The target is a DUF4367 domain-containing protein from Bacillaceae.

Target sequence: MKFKLTYLMLGLLVVLAACNSGGGSSTENQLETLKDNYPEVKTELEKLPEEFRNEITVPSKKSVPLDVSEVEAVAETKLKPYGMNFYYVEDEKRLNVSIKDQKGIDVSLGKDSNQELDNDINGYYSEGGGISKLMWLSENKNALYSIQGVVPPEQDSPFKKEEMVEIANSIIQQRK

Starting minibinder sequence: GIKFIDYSEVRKQAEELIKKGIDPDEALKAILKILEKNNIYYSSPDVEIIKYYLKNAKEKLKKQ

The predicted pose of the binder on its target:
């Protein structure tokens, strides 16, 4: 009797893992899982030089406070610095993840950073106009990360400061 | 240094332009020119947010 129940629980976990293949791994498989599930992610990444492509990290699935139905990707290669954008979509709600190539560019977020992140990284958090935004430089300073939580007006946002920090830290922890 | 978009200010700009009867596509161009004039960097996600503000402002005007 216990074996049948255990088998059913394992079956349920397998089904959830199959539905969530984009979030099945902890670190280096997050981007690969997106590439497998959303062909345009691979196509857009291939537009980038390998050196910048190696700077690209996406949040862990569990850190994203949405029931994601779609991930869209757009590389920005017409002008330097190059960029990569990911859009995690649930209906009208979005998490935008933007990575900008900063290698060889003297960039500063300024002295007035207002949010401590993991690994002694300091970021800028702001809210306004229905947007939560958090920005930080990668540890090696070769990439500028920006995440934006977007919700329709007058809806409760799942993107409070704490959620935004968790998303950022899931990216930062993967880049060790 | 990097200058950041002030989304509250951009939202107000979007609402003002729509109230003046400016077409949303022309209002988008105007807002982007203001950002460029002030050396404020923007990328595709920011453009999508500005379009969202313009759409929302247009819908609000119709309800009045």

All structures and effects on binding here are computed, not measured, and reflect how a structure prediction model judges the interface.

What happens with F4S+P45L, given that binder F4 rests on target L109, Y124 and M135, and binder P45 on target N85, Y87 and N96? The variant is predicted to bind worse, so the starting design remains the template, the base for further swaps. No reliable pose emerges, but losing either the loop's aromatic ring or the compact proline in helix 3 could loosen the packing.

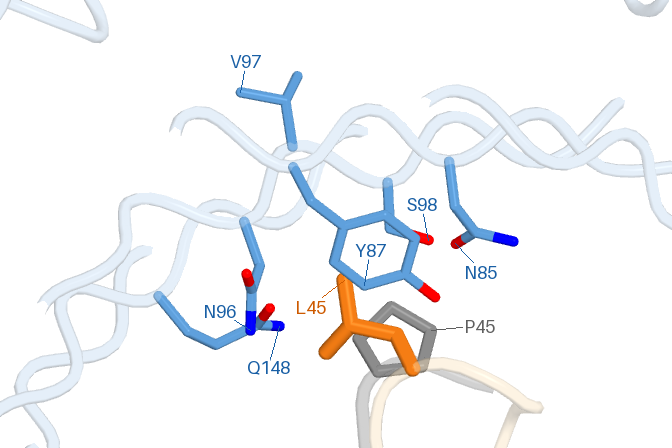
P45L is shown with the old side chain gray, the new one orange and target residues, including N85, Y87 and N96, blue. Only one of the repeated predictions is pictured each time, with dashes for its possible hydrogen bonds; the text follows the consensus of the predictions, so the two can differ.

How does S8D+R11L+S43D fare, when S8 and R11 in binder helix 1 contact target G129, and the binder's loop residue S43 grazes target E76, N85 and S98? It is predicted to bind better and becomes the template. Binder D8 keeps serine's hydrogen bond to the target G129 backbone and adds packing on G128, while binder D43 makes only light contact. Binder L11 finds target P153, a plausible nonpolar match, though no swap can be credited alone.

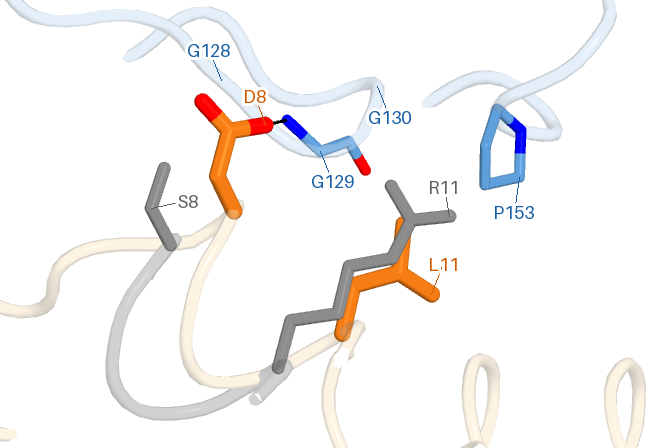
S8D+R11L appears beside target G128, G129 and P153.

What about E48Q+Y53G in helix 3, where binder E48 brushes target Y87 and binder Y53 lies against target G129, hydrogen-bonding to its backbone? Predicted binding is worse. The binder cannot be placed with confidence, but glycine removes the ring and its hydroxyl and may also weaken the helix.

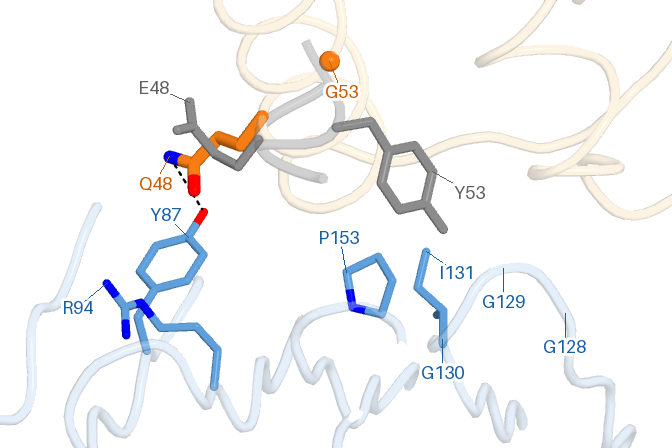
E48Q+Y53G is drawn with target Y87, G129 and P153.

Binder D8 contacts target G128 and G129, binder E48 skims target Y87, and binder I49 nestles among target I131, Q148 and V150, so what does D8G+E48L+I49V do? This variant is predicted to bind worse, and its contacts are uncertain. Valine may underfill the largely nonpolar patch, or glycine may loosen helix 1.

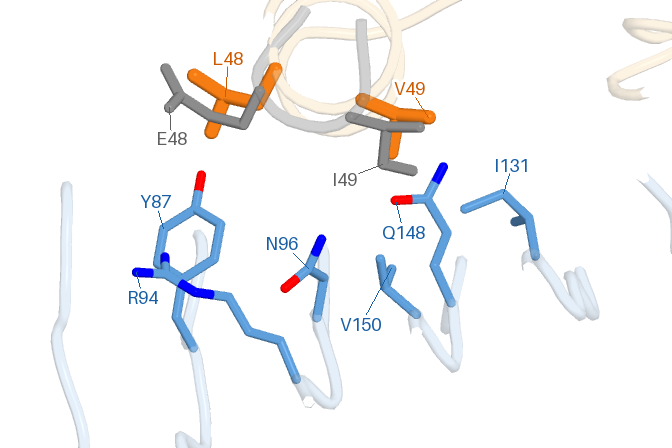
E48L+I49V is shown near target Y87, I131, Q148 and V150.

What does D8H do alone, at that same contact with target G128 and G129? The variant is predicted to bind worse. There is no dependable pose to inspect, but a bulky ring may fit poorly against a glycine-rich stretch that accommodates the shorter serine and aspartate.

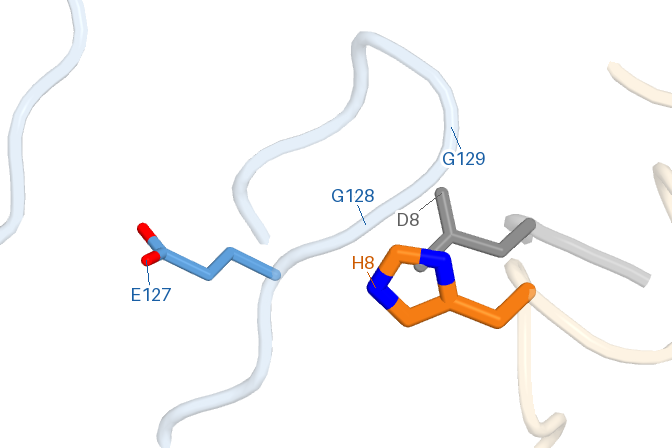
D8H appears with target E127, G128 and G129.

How does D46E+Y52I fare, when binder D46 forms a salt bridge with target K133 and a hydrogen bond with Q148, and binder Y52 leans on target P152? Predicted binding is far worse, with no trustworthy placement. Glutamate keeps the charge, so its extra length may be the trouble, although isoleucine could contribute.

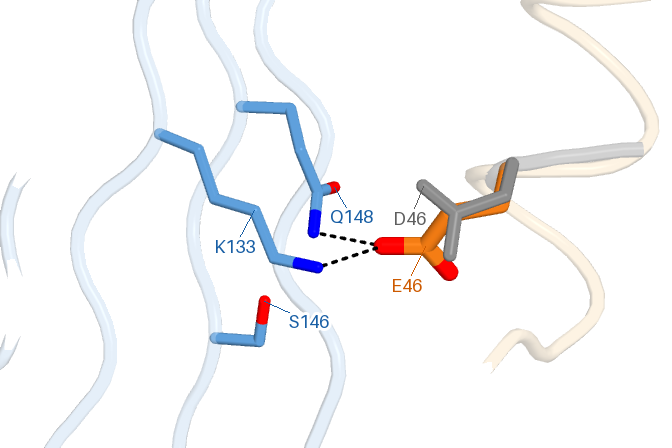
D46E is drawn beside target K133, S146 and Q148.

What follows from F4L+P45E+D46N, which alters the ring on target Y124 and M135, the proline on target N85, Y87 and N96, and the aspartate paired with target K133? The variant is predicted to bind far worse. Its pose is unresolved, but reduced packing, a charge in the proline's niche and the loss of aspartate are all plausible causes.

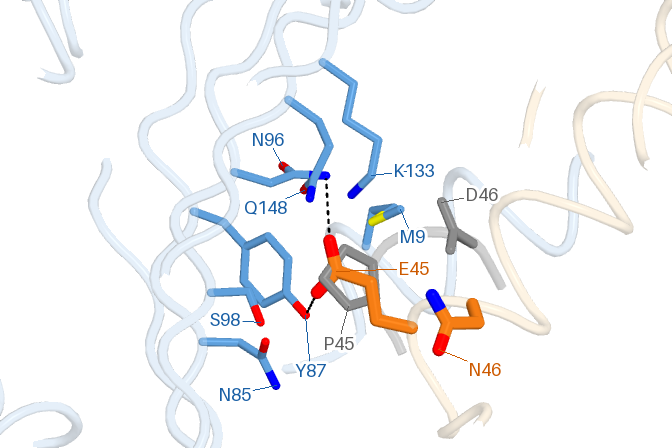
P45E+D46N is shown with target N85, Y87, N96, K133 and Q148.

And D8N+Y52I, changing the binder's contacts with target G128 and G129 and with target P152? It is predicted to bind worse, without a clear pose. Either swap could be responsible. Since Y52I also accompanies D46E, the steeper drop there suggests that D46E costs more than D8N.

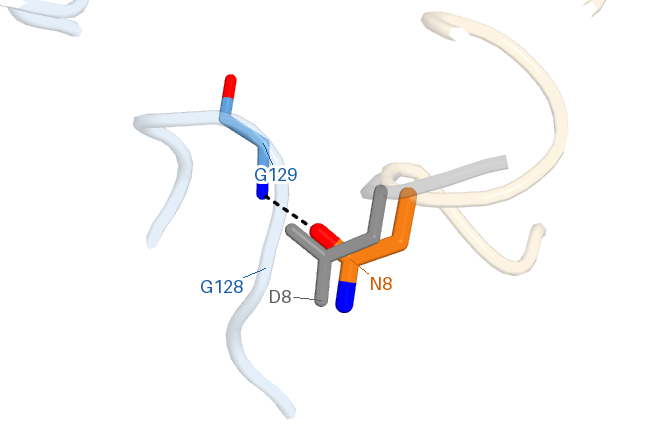
D8N appears next to target G128 and G129.

What does D46Q+K60Y do, when binder D46 engages target K133 and Q148, but binder K60, late in helix 3, has no lasting partner? The variant is predicted to bind far worse and cannot be reliably placed. Every replacement of binder D46 coincides with a large loss, suggesting that a short acid matters there, though none is tested alone.

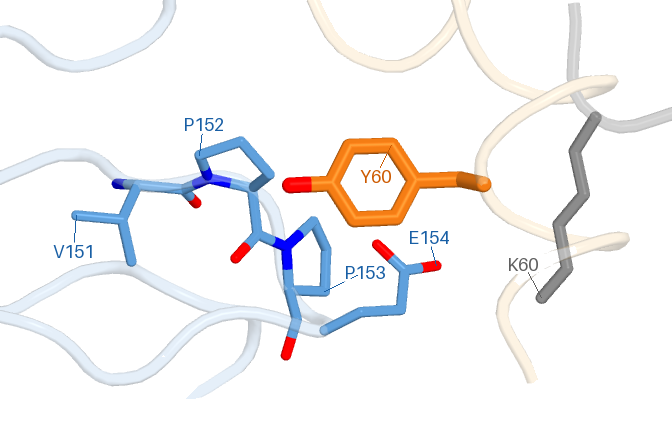
K60Y, laid onto the template's pose, is shown near target V151, P152, P153 and E154.

How about E48K+Y52M, where binder E48 only brushes target Y87 and binder Y52 rests on target P152? This pair is predicted to bind better and joins the template. Binder K48 now lies against target Y87, binder M52 meets target V150, and binder D43 gains a salt bridge to target K100. Lysine's long, positive side chain may suit the aromatic ring, and flexible methionine the nonpolar surface.

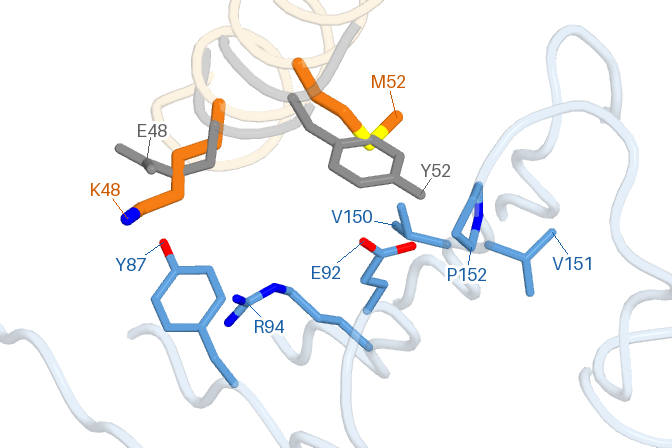
E48K+Y52M is drawn with target Y87, V150 and P152.

Binder F4 touches target Y124 and M135, binder Y7 touches target G128 and I131 and hydrogen-bonds to Q148, and binder D8 meets target G128 and G129, so what comes of F4Y+Y7E+D8E? Predicted binding is far worse, and the new contacts are unclear. Trading the ring of binder Y7 for a charge beside target I131 looks costly, but the added hydroxyl or longer acid may also interfere.

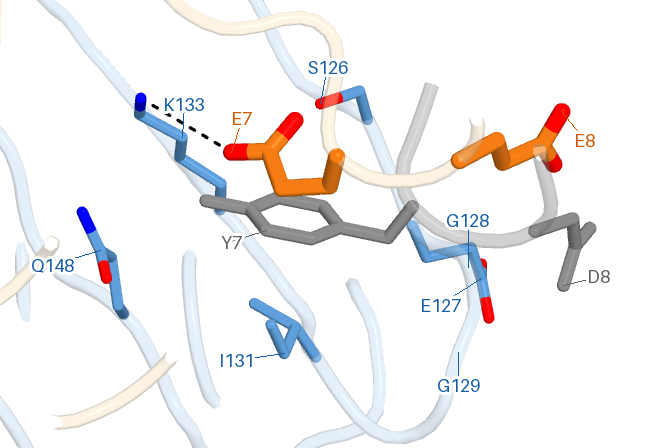
Y7E+D8E appears with target G128, G129, I131 and Q148.

What happens when P45E+Y53Q replaces the proline on target N85, Y87 and N96 and the tyrosine on target G129? The variant is predicted to bind far worse. No convincing pose results; flexible polar side chains probably cannot reproduce the fit of one or both rings.

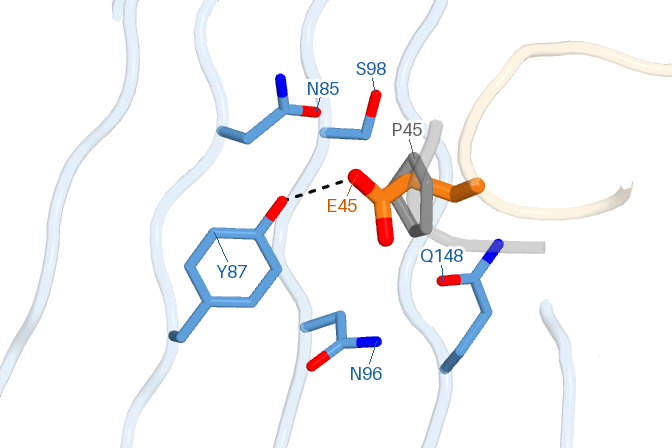
P45E is shown beside target N85, Y87 and N96.

Does P24Q matter, at a helix 2 position with no persistent target contact? Predicted binding is about the same, so the template stands. Binder Q24 finds no partner either. Elsewhere, binder Y7 gains a hydrogen bond to target K133 and binder D43 loses its salt bridge, shifts with no obvious link to the swap.

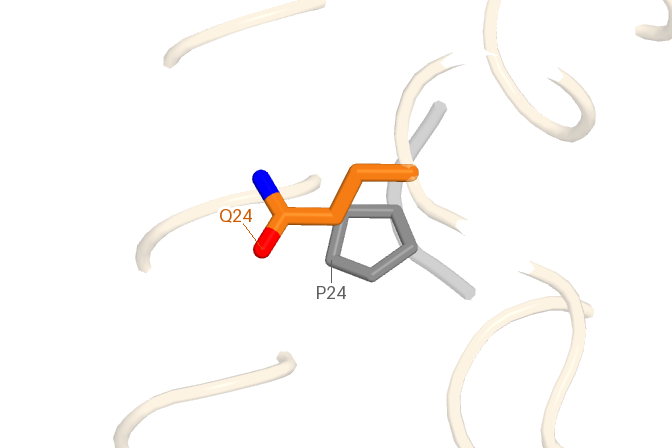
P24Q has no target residue close enough to draw.

What does N56H do in helix 3, where the asparagine just grazes target P153? The variant is predicted to bind far better and becomes the template. Binder H56 settles against target P153, and binder M52 gains contact with target P152. Aromatic rings often pair well with proline, which may explain the gain. Binder D46 loses its salt bridge to target K133, so that pairing appears dispensable here.

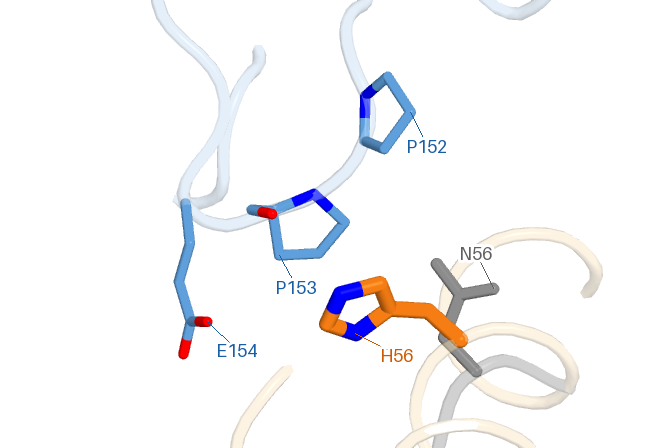
N56H is drawn with target P152, P153 and E154.

What about reversing a charge with E9K, at a helix 1 site that has no regular target partner? The variant is predicted to bind about as well and is not kept. Lysine also stays out of contact, which probably explains the indifference.

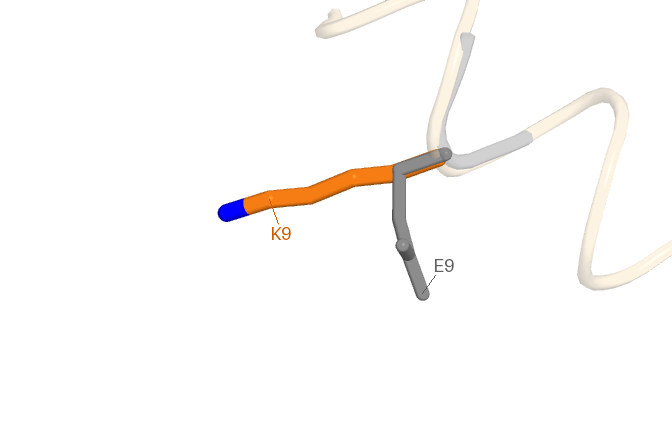
E9K is shown without target residues, as none lies nearby.

How does H56Y compare with the histidine resting on target P153? Predicted binding is essentially unchanged, and histidine stays. Tyrosine keeps that contact and adds packing and a hydrogen bond with target E154, to no evident benefit. A ring against the proline may be what counts.

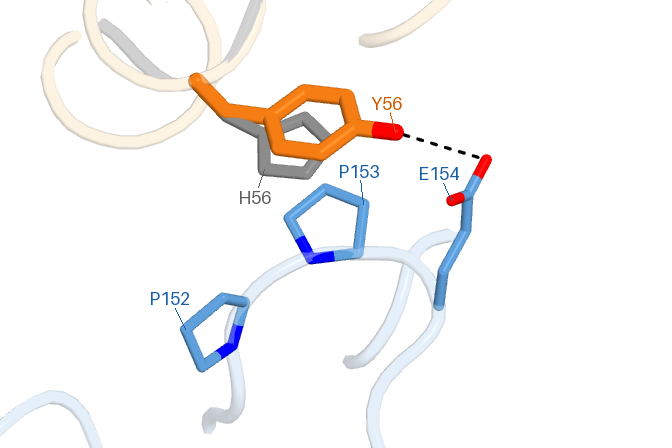
H56Y appears beside target P152, P153 and E154.

Does D23S make a difference, at a binder loop position lacking stable target contact? It is predicted to bind about the same, leaving the template unchanged. Serine makes no lasting contact either, so the interface probably feels little of the swap.

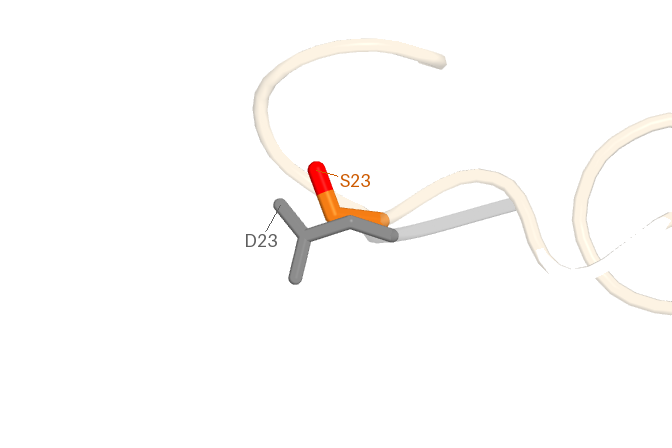
D23S is shown with no target residue in range.

The best design overall carries S8D+R11L+S43D+E48K+Y52M+N56H and is predicted to bind far better than the start, with a confidently modelled interface.

Final sequence: GIKFIDYDEVLKQAEELIKKGIDPDEALKAILKILEKNNIYYDSPDVKIIKMYLKHAKEKLKKQ

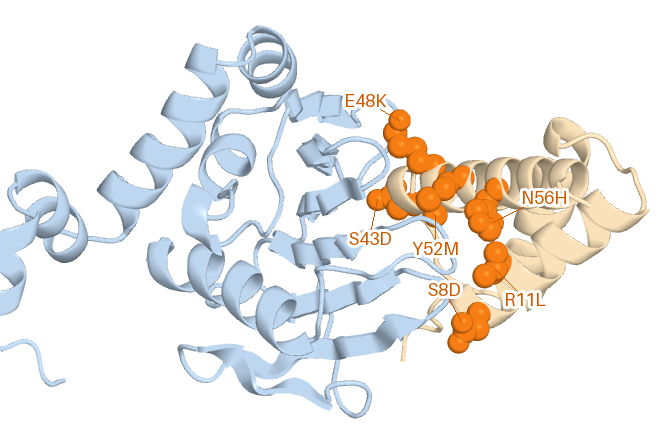
The whole complex shows the target in pale blue, the binder in pale orange and the side chains that differ from the start as orange spheres.

The predictions favor a binder whose helix 3 carries most of the interface. It offers compact P45 to target N85, Y87 and N96, short acidic D46 to target Q148, and nonpolar I49 to target I131 and V150. Binder K48 meets target Y87, flexible binder M52 covers target V150 to P152, and binder Y53 reaches the target G129 backbone. The clearest single gain is an aromatic ring at binder position 56 against target P153, with histidine and tyrosine about equal.

Outside that helix, the favored binder keeps F4 on target Y124 and M135, Y7 on target I131, short D8 by target G128 and G129, nonpolar L11 on target P153, and acidic D43 near target K100. The predictions argue against histidine at binder position 8 and, less directly because the swaps come in groups, against replacing binder F4, Y7, P45, D46, I49 or Y53, or placing isoleucine at 52. The swaps away from the interface, at binder positions 9, 23 and 24, offer no predicted gain.